Designing a minibinder against a greasy helical face with charged edges: a walk through successive substitutions

The chemical problem here is a mixed surface. The target is a putative pterin-4-alpha-carbinolamine dehydratase from Gammaproteobacteria, and the site is mostly a helical face rich in phenylalanine and methionine. That face wants to be covered by apolar side chains. Around it sit a glutamate and an arginine, which should not be buried without a partner, and next to it runs a strand carrying a tryptophan and several polar residues. A binder has to be greasy in the middle, correctly charged at the rim and well fitted along the strand. Nothing below was measured: a structure prediction model supplied the complexes, and the effect of each sequence change is inferred from how that model rates the interface.

Target sequence: MNTLSLEPFFQQHPDWRMKAGKLHREYHFKDFVQAFGFMTQVAMLSERANHHPDWTNSYNKVTINLTSHDVQTVTGKDIALAIAIEQVWSNYK
Starting binder sequence, 65 residues: GDLAPDGRPTSRRLIRIAKRHLREFRESSEPEALMYRFGREMSELARRAAVSKPETIDMNELFRQ

Co-folded model of the target and the binder:
């Protein structure tokens, strides 16, 4: 039963998009210092949710890709984590 | 390992402290306040470590263990 609608999420969070079947966003920070702090906060959210992103970092850029590997698609867990990450990001804008 | 010869934190120390914060966060009854504080502390530690060209930090290490 995979009838998840992503349209409301994308309307609320237009910087996210589907890329290669995953929920995808790039974040750009002032410097590495802010990017590192952000990533440690996202790591905390991920551990609490027991749901972890595929991510990369290059200095001030953080790239996040979310999917649920057990079912090989985006699920509500990915949406919930993306929303939580957006809340953390709001402190860095 | 945890300090460079000039006394600044190494990337190993950054990751080790971040892992400690993850453990404390997991058990916290006030997770939002801790997450904000720990993020600020980790940024400050990274600032102290970035005196020269920083090595690449593998952030996936946070999820190992």
């Amino acid at each position: 039963m995979n009838t998840l609608s992503l349209e409301p999420f994308f309307q609320q969070h237009p910087d996210w998009r589907m890329k290669a079947g995953k929920l995808h966003r790039e974040y750009h920070f002032k410097d590495f210092v802010q990017a590192f702090g952000f990533m440690t906060q996202v790591a905390m959210l991920s551990e609490r949710a027991n749901h972890h992103p595929d991510w990369t970092n290059s200095y001030n850029k953080v790239t996040i890709n979310l999917t649920s590997h057990d079912v090989q698609t985006v699920t509500g867990k990915d949406i919930a984590l993306a929303i939580a990450i957006e809340q953390v990001w709001s402190n860095y804008k | 390992g945890d300090l460079a010869p000039d006394g600044r934190p190494t990337s190993r120390r950054l990751i080790r402290i971040a892992k400690r914060h993850l453990r404390e966060f997991r058990e916290s009854s006030e997770p939002e306040a801790l997450m904000y504080r720990f993020g600020r502390e980790m940024s400050e530690l990274a600032r102290r470590a970035a005196v020269s060209k920083p090595e690449t930090i593998d952030m996936n290490e946070l999820f190992r263990q």

In the starting model, binder helix 1 lays L14 against target F36 and L22 against A43, M44 and E47, while R26 forms a salt bridge with E47. Helix 2 brings M35 and F38 to M44, M42 to F36 and T40, and S43 to V33. Helix 3 supplies M59, N60 and F63 around W55. Each candidate below changes the reference, meaning the best design so far.

It seems that L22H, R26Q and Y36F, when placed together in the reference, are strongly unfavorable to binding, as predicted. In the reference, L22 covers A43, M44 and E47, R26 pairs with E47, and Y36 on helix 2 sits loosely near Q41 and N91. The new complex is not modelled with enough confidence to read replacement contacts. A likely factor is that R26Q gives up the positive charge facing E47, but the three changes cannot be separated. The reference stays as it was.

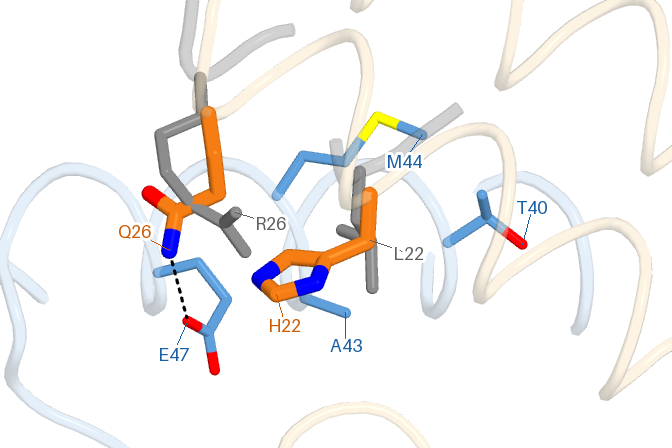
Close-up of L22H and R26Q, with the old side chains in gray, the new ones in orange and target residues T40, A43, M44 and E47 in blue. Dashes in these pictures mark polar contacts in a single prediction; the text goes by what most predictions agree on, which may be fewer bonds.

Applied to this binder, F63R is predicted to be severely detrimental to binding the target. F63, on helix 3, nestles among A43, S46, H52, P53 and W55 of the target. With arginine there, the model no longer settles on a trustworthy arrangement, so there are no new contacts to compare. The probable reason is that a charged side chain is a poor replacement for an aromatic ring in a largely apolar pocket. This is a single substitution, so the predicted loss belongs to it. The reference is unchanged.

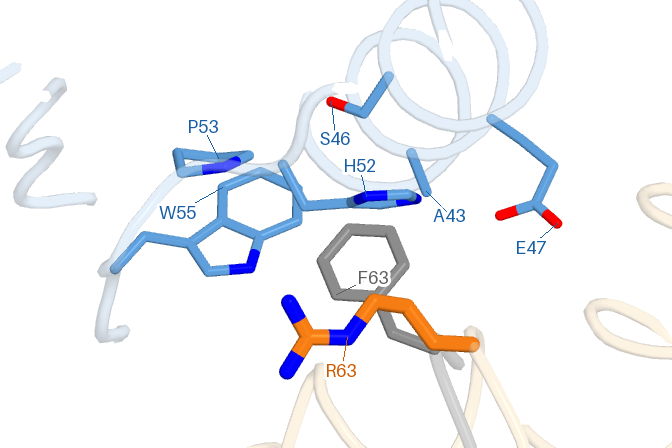
Close-up of F63R with target residues A43, S46, E47, H52, P53 and W55.

The affinity conferred by H21L, L22I and E30G together is predicted to exceed that of the reference. On helix 1, L21 stays at the margin of M44, much as H21 did, and I22 keeps the contacts of L22 with A43, M44 and E47. In the loop between helices 1 and 2, E30 has no lasting target contact, whereas the backbone of G30 hydrogen-bonds to R48. L62 also reaches A43, while M59 loses W55. The new hydrogen bond may help, though the three changes are not isolated from one another. All three are carried into the reference.

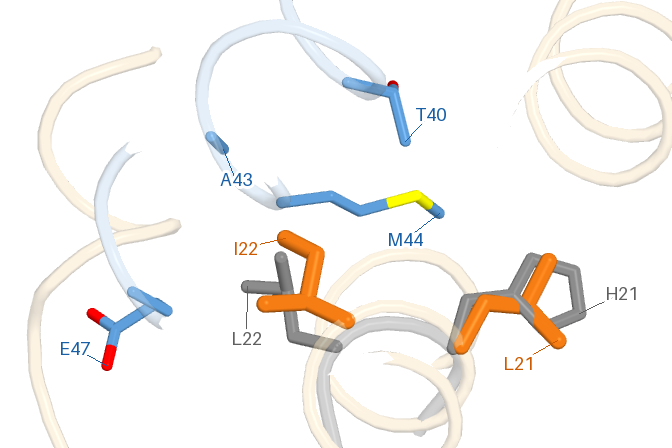
Close-up of H21L and L22I with target residues T40, A43, M44 and E47.

With F25E, G30E and N60Y applied, binding to the target is presumably reduced. F25, on helix 1, rests against M44 and R48; E25 still reaches M44 and forms a salt bridge with R48. G30E removes the loop's backbone hydrogen bond to R48. On helix 3, N60 hydrogen-bonds to W55, and Y60 bonds to D54 instead. The new salt bridge evidently does not make up for the rest, perhaps because E25 offers less apolar surface than phenylalanine. Which change costs most is unresolved, and the reference keeps F25, G30 and N60.

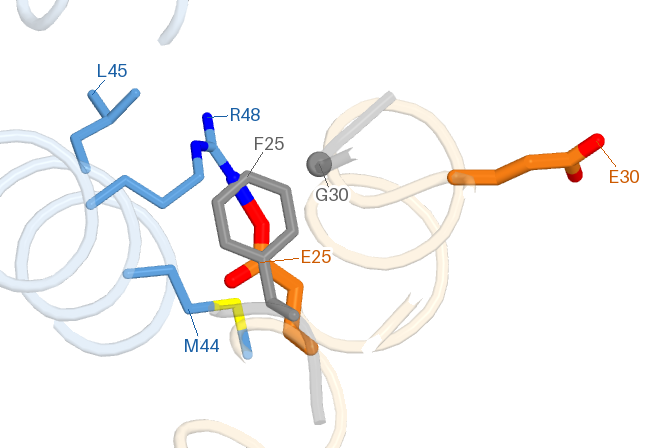
Close-up of F25E and G30E with target residues M44, L45 and R48.

It seems that Y36W, F38A and S43G, when placed in the reference, are unfavorable to binding, again as a prediction. All three lie on helix 2. Y36 both touches and hydrogen-bonds to N91; W36 loses that bond but spreads over Q41, V88 and N91. A38 still meets M44, with far less side chain than F38. S43 hydrogen-bonds to the backbone of V33, and G43 merely sits near V33 and G37. Glycine has no side chain to make that bond, which may contribute, but the blame cannot be divided. The reference remains in place.

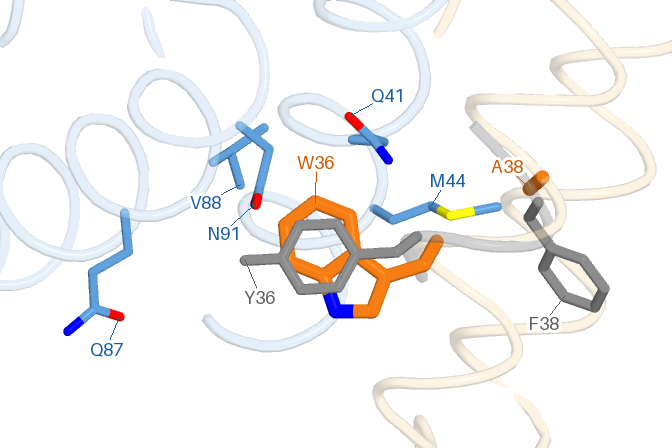
Close-up of Y36W and F38A with target residues Q41, M44, Q87, V88 and N91.

Applied to this binder, M59Y is predicted to be beneficial for binding the target. M59, on helix 3, lies against F36 and M39. Y59 keeps both, adds W55 and N57, and hydrogen-bonds to N57. I15 also comes to rest on F36, while I57 leaves F32. The likely explanation is that tyrosine combines an aromatic ring with a polar hydroxyl, which suits a spot with both apolar and polar neighbors. The reference now carries Y59.

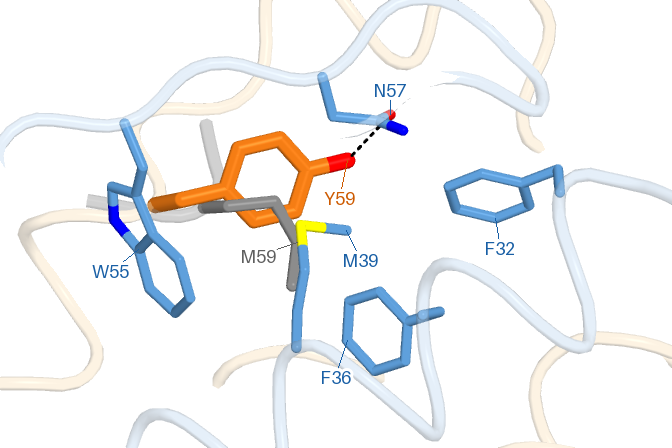
Close-up of M59Y with target residues F32, F36, M39, W55 and N57.

The affinity conferred by T56I is predicted to trail that of the reference by a wide margin. T56 is in the binder's short strand and has no lasting target contact, either as threonine or as isoleucine. What changes is nearby: P54 no longer meets F32, and N60 loses its hydrogen bond to W55. Isoleucine lacks threonine's hydroxyl, so the local structure may be disturbed, but the contacts do not really explain so large a drop. T56 stays in the reference.

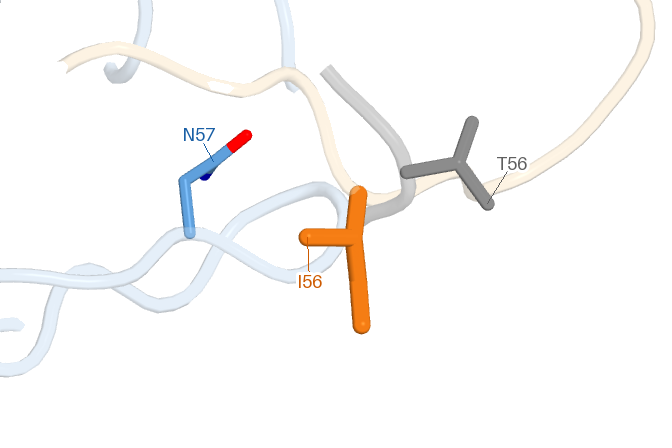
Close-up of T56I with target residue N57.

With G39A applied, binding to the target is presumably much reduced. G39 sits on helix 2, close to G37 and Q41 without a firm contact. A39 does press on Q41, yet M35 loses its backbone hydrogen bond to Q41 and its contact with V88, and S43 loses its hydrogen bond to the backbone of V33. The extra methyl group probably takes up room that this close approach cannot spare. The reference keeps G39.

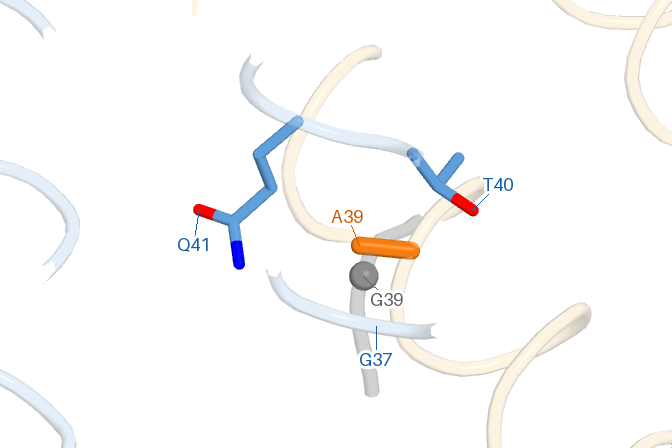
Close-up of G39A with target residues G37, T40 and Q41.

It seems that A18L, F38Y and S43A, when placed in the reference, are strongly unfavorable to binding in the model. A18, on helix 1, touches F36, and L18 extends to T40. Y38 stays against M44 as F38 did. A43, however, has neither the serine's hydrogen bond to the backbone of V33 nor its firm contact there. M35 also lets go of Q41's hydrogen bond and of V88. Losing the serine hydroxyl is a plausible cost, but this trio does not isolate it. None of the three is adopted.

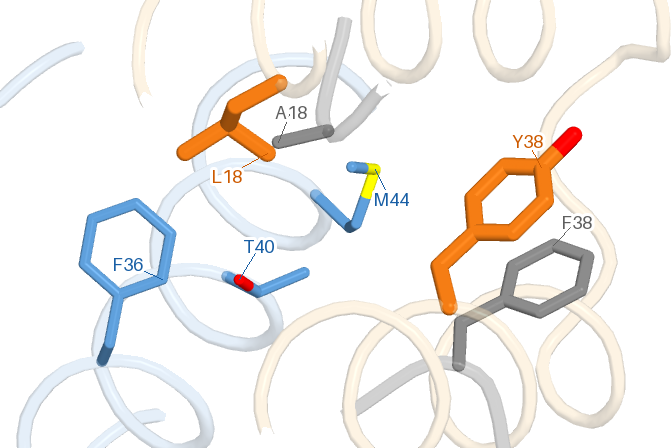
Close-up of A18L and F38Y with target residues F36, T40 and M44.

Applied to this binder, A18L on its own is predicted to be detrimental to binding the target. L18 again covers F36 and T40, and L14 and A46 both gain F32. Against that, I15 leaves F36, F25 leaves R48, and M35 loses its backbone hydrogen bond to Q41. The larger side chain gains apolar contact while its neighbors rearrange, and the contacts alone do not settle why the balance is negative. The reference keeps A18.

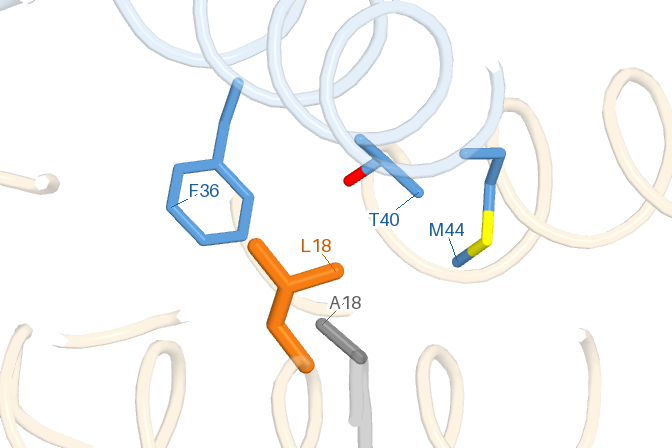
Close-up of A18L with target residues F36, T40 and M44.

The affinity conferred by A18L, G39A and S43A together is predicted to trail that of the reference by a wide margin. L18 makes the same contacts with F36 and T40, but neither A39 nor A43 holds any steady contact with the target. The backbone hydrogen bonds from G30 to R48 and from M35 to Q41 disappear too. Alanine cannot replace the serine's hydrogen bond, which may be part of the loss, and G39A alone is already predicted to be costly. The reference is kept.

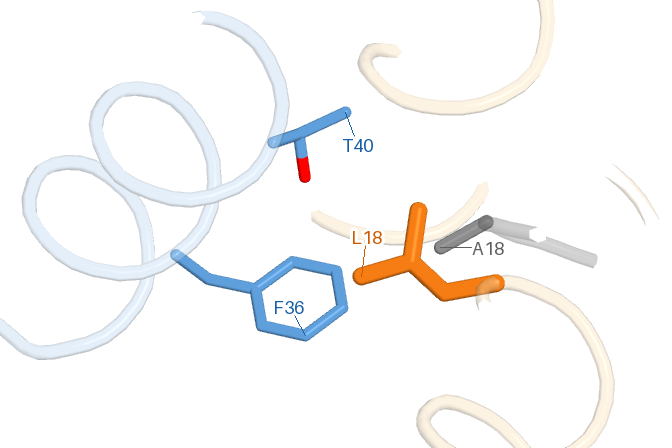
Close-up of A18L with target residues F36 and T40.

With V51M applied, binding to the target is presumably much reduced. V51, in the loop after helix 2, touches F32, and M51 touches it as well. The one recorded loss is I15's contact with F36. Methionine is longer than valine and may fit the loop less well, but that is a guess, since the contacts hardly account for the size of the effect. V51 remains in the reference.

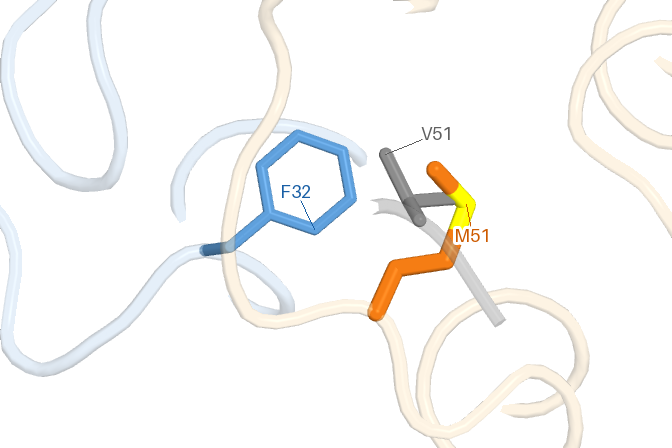
Close-up of V51M with target residue F32.

It seems that A18L, E55Y and N60R, when placed in the reference, are strongly unfavorable to binding, by the same prediction. L18 reaches T40 but not F36. Residue 55, in the loop before the strand, hovers near N57, S58 and Y59 whether it is glutamate or tyrosine. N60 gives up its hydrogen bond to W55, and R60 finds no stable partner. M35, S43 and P54 each lose a contact as well. The missing N60 bond is a reasonable suspect, not a proven one. The reference does not change.

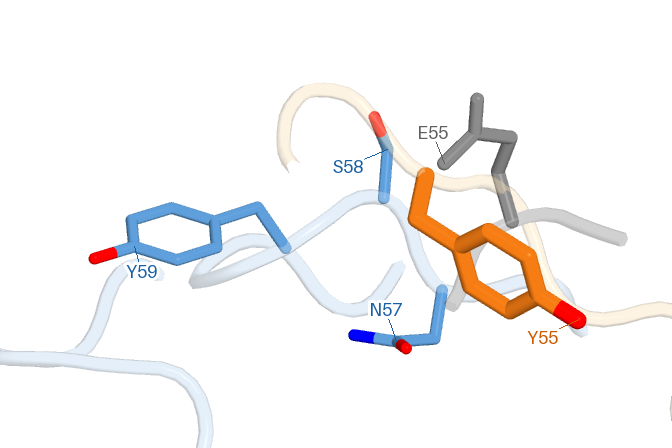
Close-up of E55Y with target residues N57, S58 and Y59.

Applied to this binder, R26Y is predicted to be severely detrimental to binding the target. R26 pairs with E47 through a salt bridge; Y26 only leans against E47, and A46 loses V33. Tyrosine carries no positive charge to offset the glutamate, which is the likely reason. Because this substitution stands alone, the predicted loss can be assigned to it. R26 stays.

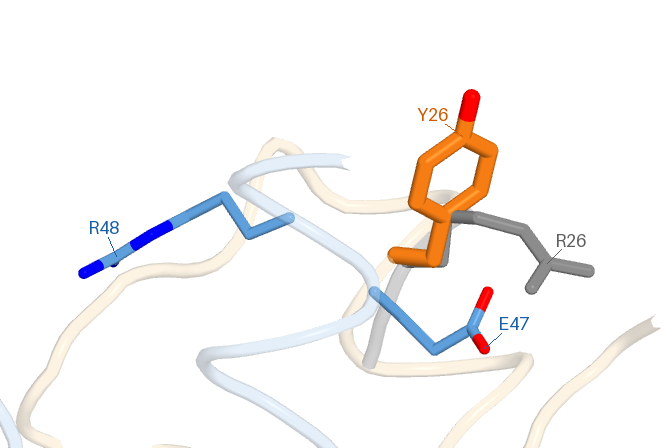
Close-up of R26Y with target residues E47 and R48.

The affinity conferred by A18L, F38Y and Y59M together is predicted to exceed that of the reference. L18 covers F36 and T40, L14 gains F32, and Y38 keeps M44. M59 gives up F36 and tyrosine's hydrogen bond to N57, but it touches M39, W55, T56 and N57, and its backbone hydrogen-bonds with W55. S43 adds a hydrogen bond to the backbone of G37, while M35 loses Q41's hydrogen bond and V88. A18L alone is predicted to be harmful, so the gain must depend on its partners; the backbone bonds to W55 may help. All three enter the reference.

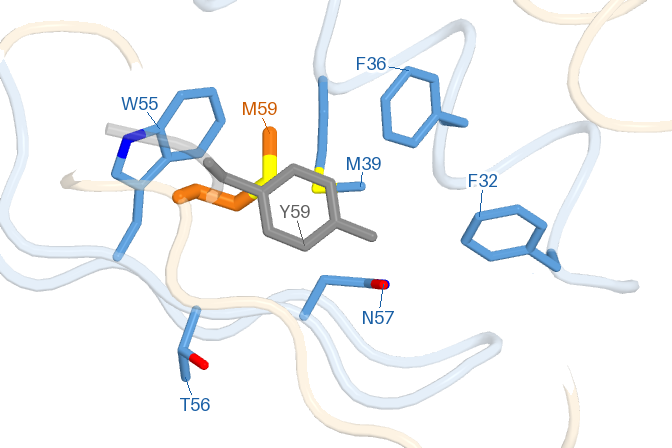
Close-up of Y59M with target residues F32, F36, M39, W55, T56 and N57.

With R26Y, Y38M and F63M applied, binding to the target is presumably much reduced. Y26 is only loosely near E47, where R26 had both a salt bridge and close contact. M38 still meets M44. M63 has no steady target contact, whereas F63 touched A43, H52 and W55. The loss of positive charge opposite E47 is again a likely contributor, alongside the empty place left by F63. The reference is retained.

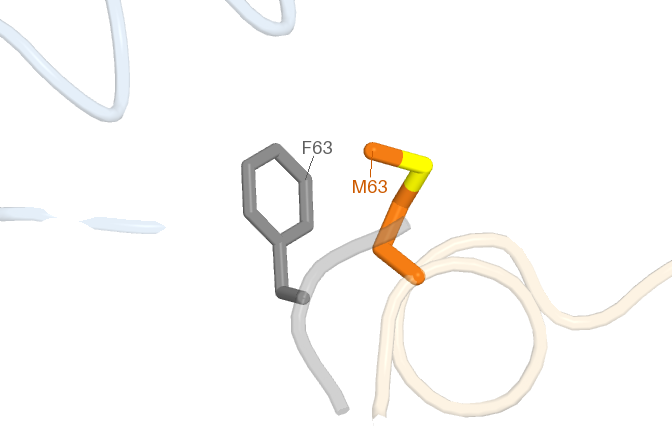
Close-up of F63M, with the old binder laid onto the new pose; no target residue is close enough to be drawn.

The best design overall is therefore the one that took in A18L, F38Y and Y59M. It is predicted to be far better than the starting design and differs from it by A18L, H21L, L22I, E30G and F38Y, with position 59 back to its original methionine.

Best binder sequence: GDLAPDGRPTSRRLIRILKRLIREFRESSGPEALMYRYGREMSELARRAAVSKPETIDMNELFRQ

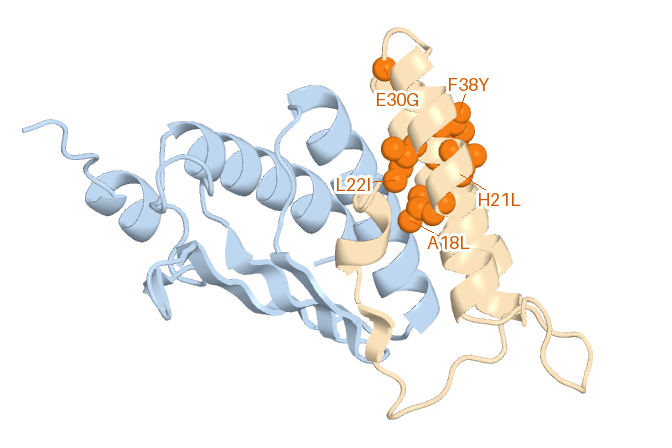
The whole complex, target in pale blue and binder in pale orange, with the side chains that differ from the start as orange spheres.

What does this target want from a binder? The predictions favor an apolar strip on helix 1, with L14, L18 and I22 covering F32, F36, T40, A43 and M44, though L18 pays off only in the company of F38Y and Y59M. They favor arginine at 26 to answer E47: every replacement tried there goes with a large predicted loss, including one made alone. At 63 they favor phenylalanine beside W55, since arginine alone fares badly and methionine does so in a group. Position 59 accepts either tyrosine or methionine, depending on its surroundings. Keep G39 small, and leave V51 and T56 alone even though their contacts do not explain why. Serine at 43, asparagine at 60 and glycine at 30 look worth keeping for their hydrogen bonds, but they were changed only alongside other residues, so that advice is more tentative.